Engineer: The target is a phage-related protein from [Eubacterium] siraeum: MAKNLIWVKGVLLPPPDIDGYNATRCKTWEPNTGRNAAGTTVGSILCWKYKIELKWSFLTEAQVKSLRNLFENKPDYFAVKFDYDGEYKEITAYSTDLTATGKLYAGSGYYYKSVSINLIER

The starting nanobody, numbered sequentially like the target, is: QVQLVESGGGLVQPGGSLRLSCAASGFTFSSYYMYWVRQAPGKGPEWLSHMIPDTNIKKYTDSVKGRFTISRDNAKNTLYLQMNSLKPDDTAVYYCVALPPGSAFEWYWGQGTQVTVSS

Folding the sequences together gives this model.
Amino acid sequence: MAKNLIWVKGVLLPPPDIDGYNATRCKTWEPNTGRNAAGTTVGSILCWKYKIELKWSFLTEAQVKSLRNLFENKPDYFAVKFDYDGEYKEITAYSTDLTATGKLYAGSGYYYKSVSINLIER
Amino acid sequence: QVQLVESGGGLVQPGGSLRLSCAASGFTFSSYYMYWVRQAPGKGPEWLSHMIPDTNIKKYTDSVKGRFTISRDNAKNTLYLQMNSLKPDDTAVYYCVALPPGSAFEWYWGQGTQVTVSS
Repeated sequence: MAKNLIWVKGVLLPPPDIDGYNATRCKTWEPNTGRNAAGTTVGSILCWKYKIELKWSFLTEAQVKSLRNLFENKPDYFAVKFDYDGEYKEITAYSTDLTATGKLYAGSGYYYKSVSINLIER
Repeated sequence: QVQLVESGGGLVQPGGSLRLSCAASGFTFSSYYMYWVRQAPGKGPEWLSHMIPDTNIKKYTDSVKGRFTISRDNAKNTLYLQMNSLKPDDTAVYYCVALPPGSAFEWYWGQGTQVTVSS
């Protein structure tokens, strides 16, 4: 049962939405990997890498600013602690661009309806 | 100083109901994200539900949808969890957790209240 807890640079992030946490172990193939004339795959897997997809709904402007400061400043590679199949893993990763959309005013301030980012193991 | 005090836990039979309360002080209650989290013996914490400030938006994990209802009373600085159709698997310590709306990710946890569901 996934716990959806994630630390970046030692900082515990707000929990993603229930459907907004997806951790995948991906194959990374050698550059010349392909199929020969007989349809047989040739080449090899270099390694396995984690990819973590994160989505939040309704974060404040200040929270989004903190996420941008965390991901858009040096160092470009950073520590991530996350849950994969009930075990916590620690990796060095980089991030994609932080996407924050659907800005709206509600009560005391502005919120972003949708915030997303992917983390990719180095 | 932020304080969160949970109450309303106890022993209940399967199919029963409980209402948990979390009394909050030391912060502007209406502006904080408020969460219910539970932890069963030997397991990691499970985020159950939360309320987004300034909205009526509530979120639930699948295991409690339709059975648990989160609510807040800003006049009383109190968060509630109404738990219906309780199962033995709901046995855990239940925590009230607060996250401020600001730029710092500072999590505040209560001490927890025990819920035991057994015959």

Analyst: Every structure and binding effect here is computed by a model, not measured in a laboratory.

Engineer: The binder's D54, in CDR2, lies against the target's G107, S108 and Y111, hydrogen-bonding to the last two. Could D54P cost the binder some of its grip?

Analyst: Yes, the predicted grip loosens, and the model finds no reliable placement for the binder. Proline cannot make aspartate's side-chain hydrogen bonds, which may matter in this design. We stay with the starting sequence.

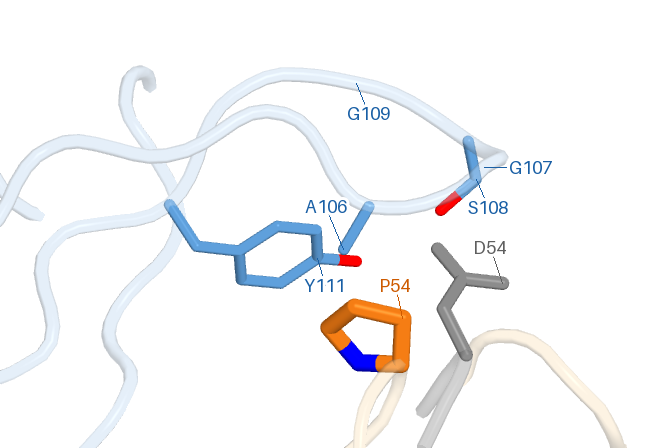
D54P beside target residues A106 to G109 and Y111, with the old side chain gray, the new one orange and the target blue. The close-ups each come from a single predicted structure, whose polar contacts are dashed; a bond that most other predictions lack is treated as absent in the text.

Engineer: The binder's P100, in CDR3, only grazes Q63 on the target's helix. Would P100S tighten or loosen the grip?

Analyst: Tighten it, the model predicts. The backbone of S100 now hydrogen-bonds to target Q63, perhaps because removing the proline ring frees an amide NH and lets the loop adjust. This variant becomes the running best.

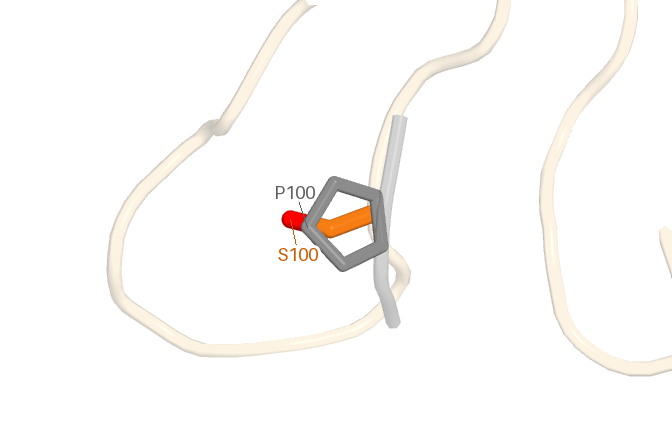
P100S, with no target residue near enough to be drawn.

Engineer: The binder's D54 now rests on target A106, G107 and Y111, still bonding to S108 and Y111. I'm tempted to drop D54W from the panel. Would that mean missing a better binder?

Analyst: No, drop it; predicted binding declines. Tryptophan touches and hydrogen-bonds to target Y111, but the bonds to S108 go, as does the binder's P53 backbone bond to Y111. The large ring probably fits this turn poorly.

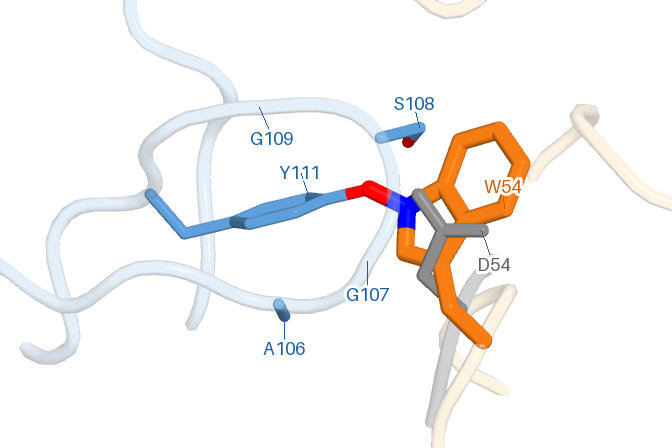
D54W beside target A106 to G109 and Y111.

Engineer: With S100 in place and D54 holding those same partners, could D54P weaken the grip?

Analyst: Yes, the modelled grip loosens sharply, with no dependable arrangement of the complex. S100 apparently cannot make up for the missing aspartate.

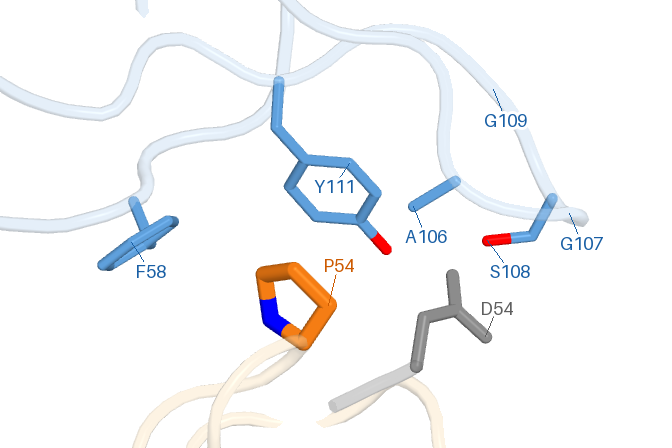
D54P near target F58, A106 to G109 and Y111.

Engineer: The binder's I52, in CDR2, sits against F58 on a target strand. Would I52Y tighten or loosen the hold?

Analyst: Loosen it greatly, by the prediction. No trustworthy pose emerges, so I can only infer that tyrosine's shape doesn't suit the space beside target F58.

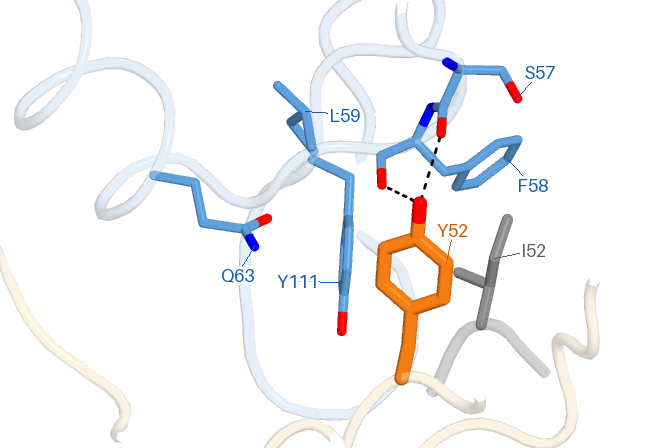
I52Y near target S57, F58, L59, Q63 and Y111.

Engineer: The binder's F105, in CDR3, nestles among target V11, L13, P14, Q63, S66 and L67. Would dropping F105Y mean missing a better binder?

Analyst: No, predicted binding falls steeply, and the model cannot place the binder with confidence. As the loop sits in this design, the added hydroxyl may have no good partner in a largely nonpolar patch.

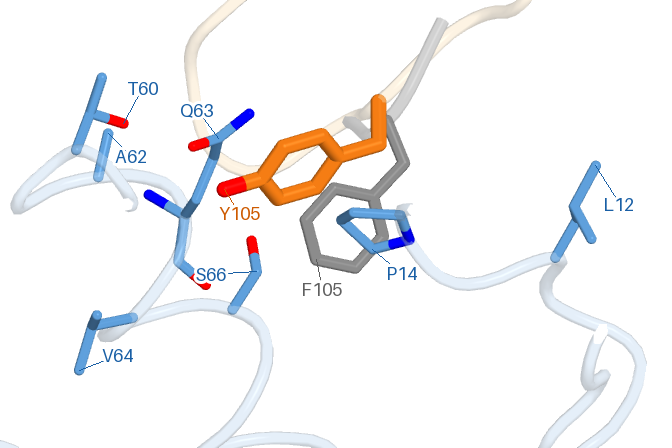
F105Y laid onto the earlier design's pose, near target L12, P14, T60, A62, Q63, V64 and S66.

Engineer: The backbone of the binder's S103, in CDR3, hydrogen-bonds to target S66. Could S103T cost some grip?

Analyst: Yes, the computed grip loosens. The backbone bond survives, while the binder's framework P45 loses touch with target A2. Those contacts don't clearly explain the decline.

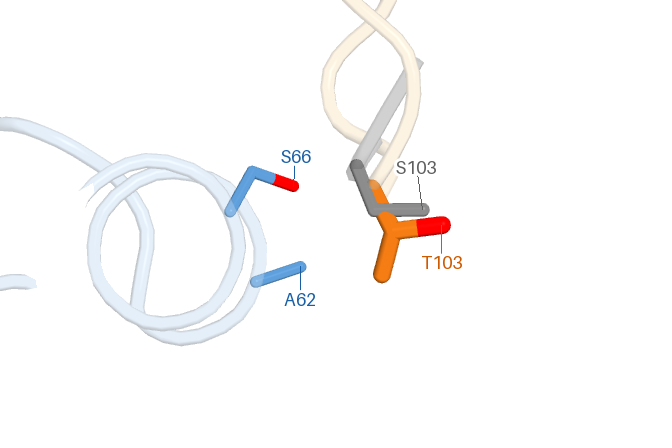
S103T beside target A62 and S66.

Engineer: The binder's L99, in CDR3, leans on P14 in a target loop. Would L99K tighten or loosen the grip?

Analyst: Loosen it a great deal, the model says, leaving no credible pose. Leucine against proline is a nonpolar contact, and burying a charge there is probably costly.

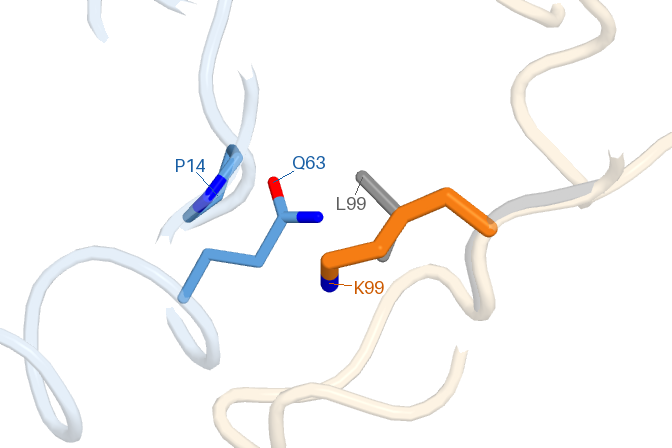
L99K laid onto the earlier design's pose, near target P14 and Q63.

Engineer: The binder's P101, in CDR3, makes a backbone hydrogen bond to target T60. If I drop P101A, do I miss a better binder?

Analyst: No, binding is expected to decline. Alanine keeps that bond, so the contacts give no reason. Proline's rigidity may help hold the loop in shape.

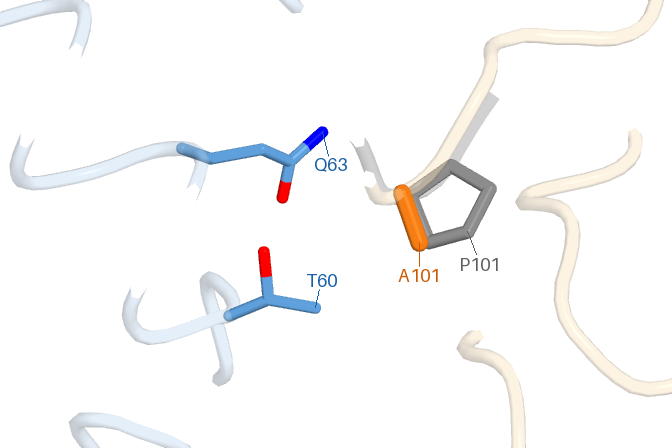
P101A beside target T60 and Q63.

Engineer: Back to the binder's I52, against target F58. Could I52L loosen the grip?

Analyst: Yes, the predicted loss is large, and no pose is reliable. Leucine matches isoleucine in size and greasiness, so this result and tyrosine's together suggest that isoleucine's branching next to the backbone matters.

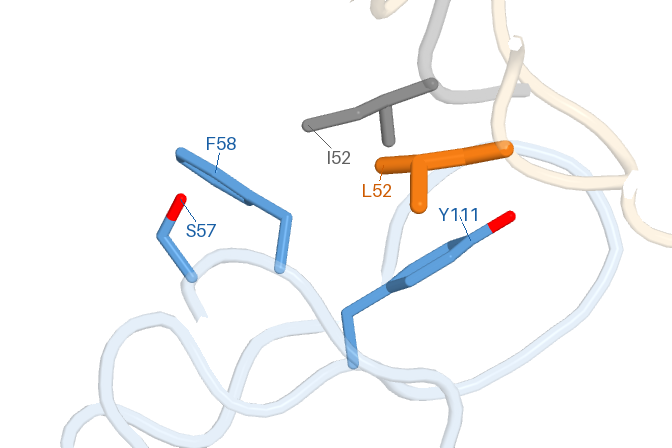
I52L near target S57, F58 and Y111.

Engineer: Would F105W tighten or loosen the hold, given F105's contacts with target V11, L13, P14, Q63, S66 and L67?

Analyst: Loosen it, in the model. W105 and the binder's W107 both gain hydrogen bonds to the target's L12 backbone, but position 105 loses V11 and Q63. The binder also loses the S100 bond to Q63 and the W107 contact with P15. The bigger ring seems to displace its neighbors.

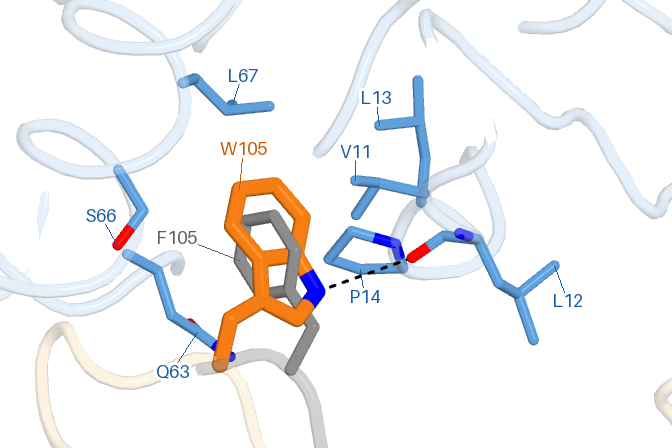
F105W among target V11 to P14, Q63, S66 and L67.

Engineer: The binder's D54 still touches target A106 and G107 and bonds to S108 and Y111. I'm tempted to drop D54F. Would I miss a better binder?

Analyst: No, predicted binding declines steeply. Phenylalanine touches target G107 and Y111 but makes no hydrogen bonds. Although the binder's S103 picks up target A62, its P53 loses the bond to Y111 and its Y33 lets go of T60. Bulk here probably disturbs the surrounding interface too.

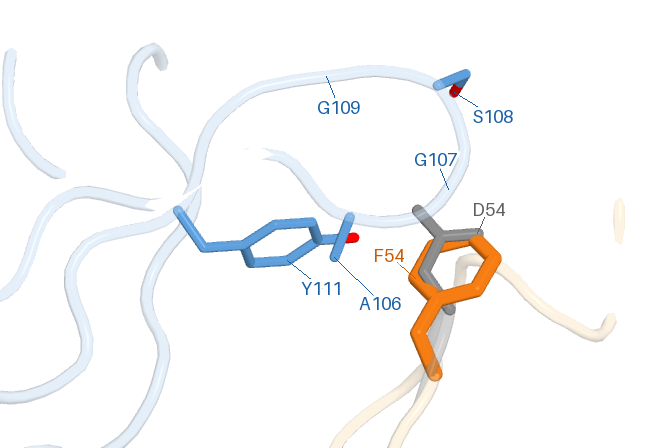
D54F beside target A106 to G109 and Y111.

Engineer: The binder's G102, in CDR3, only brushes target A62 and Q63. Could G102Y cost some grip?

Analyst: No, the predicted grip tightens. Tyrosine itself just skims target A62, but the binder's A104 now meets P14 and Q63, and its P45 trades A2 for L5. The binder's Y33 bond to T60 and S103 bond to S66 are lost. I infer that the gain comes from reshaping the loop. This is the new running best, carrying S100 and Y102.

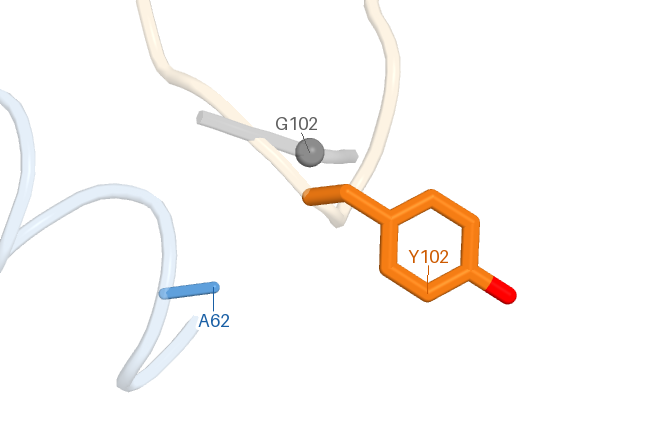
G102Y beside target A62.

Engineer: On this background, the binder's D54 keeps its contacts with target A106, G107, S108 and Y111. Would D54P tighten or loosen the grip?

Analyst: Neither, likely; the prediction is about level. P54 rests on target F58, A106 and Y111. The binder's T55 takes over F58 from I52 and I57, its P53 loses the Y111 bond, and its W107 gains contact and a hydrogen bond with L12. With Y102 present, the binder seems able to settle differently and do without the aspartate. With no gain, D54 stays.

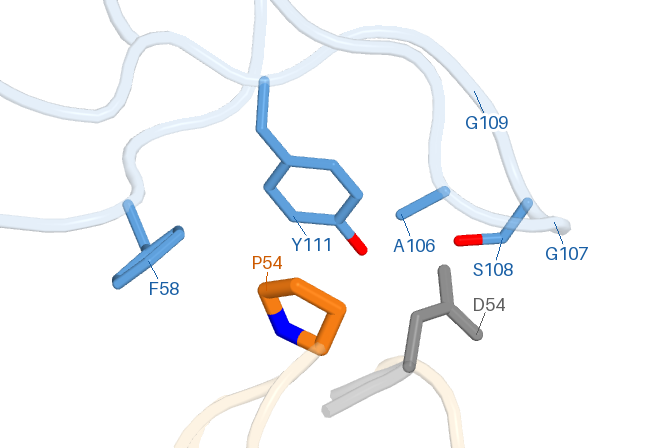
D54P near target F58, A106 to G109 and Y111.

Engineer: And D54G, replacing that same aspartate with its bonds to target S108 and Y111? Would dropping it mean missing a better binder?

Analyst: No, modelled binding declines. Glycine makes no lasting contact with the target. It gives up the hydrogen bonds without the packing that proline finds on this background, which may explain the difference.

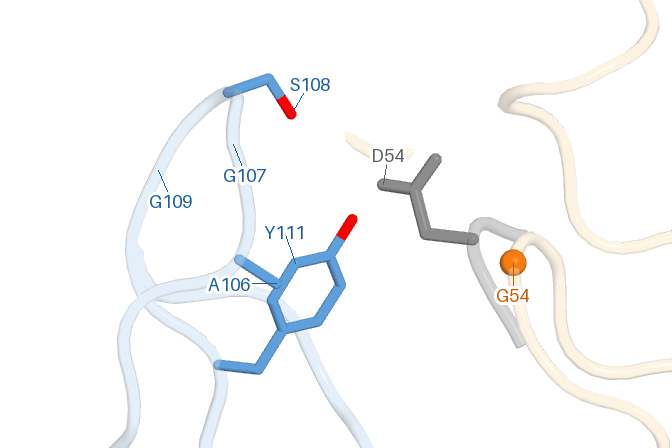
D54G beside target A106 to G109 and Y111.

Engineer: The binder's Y102 has only a glancing contact with target A62. Could Y102D cost some grip?

Analyst: Yes, the predicted grip loosens. Aspartate only grazes target A62 and Q63, and the binder's Y33 even regains its T60 bond, so the contacts don't account for it. Still, tyrosine's advantage appears to involve more than simply replacing glycine.

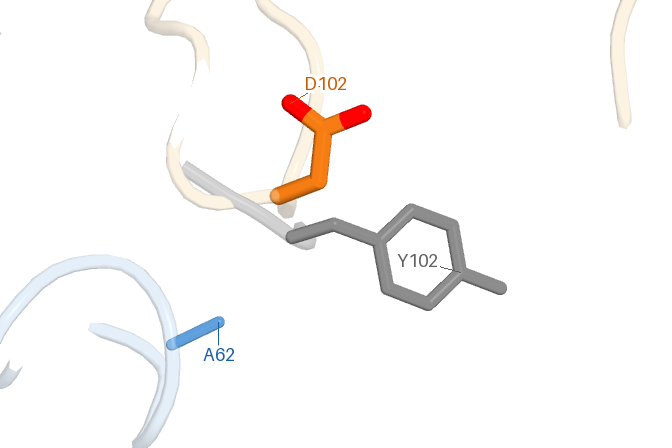
Y102D beside target A62.

Engineer: In the running best, the binder's F105 lies against target V11, L13, S66, L67 and L70. Would F105Y tighten or loosen the grip?

Analyst: Tighten it, the model predicts. Y105 rests on target V11, S66 and L70 and hydrogen-bonds to the S66 backbone. The binder's Y33 recovers its T60 bond, and its W107 touches and bonds to L12. This substitution fared far worse before G102Y, which apparently moves the ring toward target L70, where a hydroxyl can be accommodated. It is carried forward.

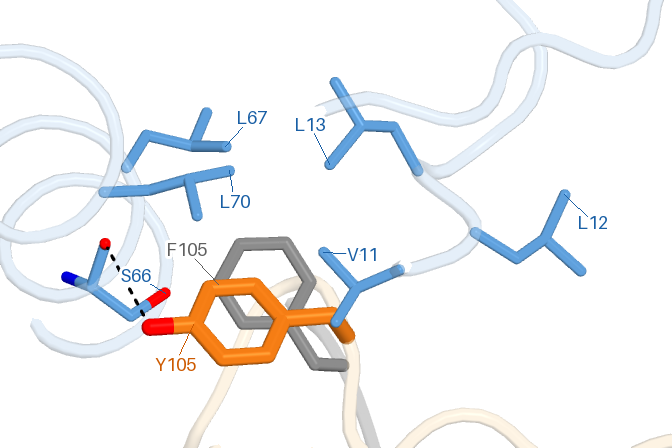
F105Y among target V11, L12, L13, S66, L67 and L70.

Engineer: Which design comes out best overall?

Analyst: The one with P100S, G102Y and F105Y, all in CDR3. It is predicted to bind far better than the start, with a confidently modelled interface: QVQLVESGGGLVQPGGSLRLSCAASGFTFSSYYMYWVRQAPGKGPEWLSHMIPDTNIKKYTDSVKGRFTISRDNAKNTLYLQMNSLKPDDTAVYYCVALSPYSAYEWYWGQGTQVTVSS

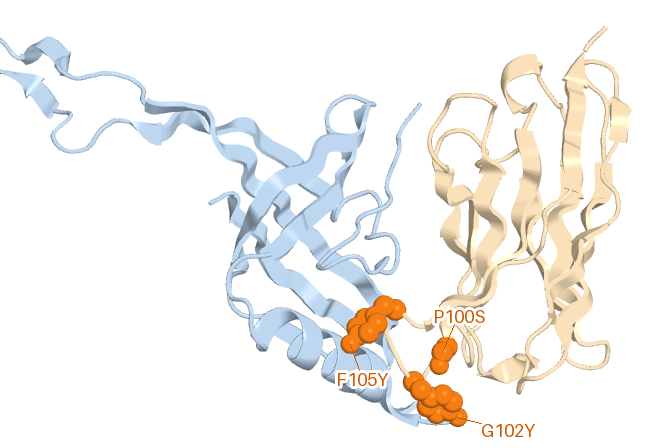
The final complex, with the target pale blue, the binder pale orange and the side chains that differ from the start as orange spheres.

Engineer: So what does this target want from a binder?

Analyst: The predictions favor nonpolar cover for the target's L12 to P15 loop, supplied by the binder's L99, A104 and W107, with Y35 and W47. Along the target's helix and neighboring T60, they favor backbone hydrogen bonds from serine at binder position 100, proline at 101 and alanine at 104. Tyrosine is preferred at 102, and at 105 once Y102 is present.

On the target's strands, the binder's I52 and I57 cover F58, and its small, polar D54 bonds to Y111 and the adjoining loop's S108. The binder's Y33 bonds to F58, T60 and Q63, and its K59 forms a salt bridge with D17, though neither was varied.

The predictions argue against lysine at binder position 99, leucine or tyrosine at 52, aromatics or glycine at 54, alanine at 101, aspartate at 102, threonine at 103 and tryptophan at 105. Proline at 54 is tolerated only alongside Y102, so a substitution's predicted effect can change once another part of the binder does.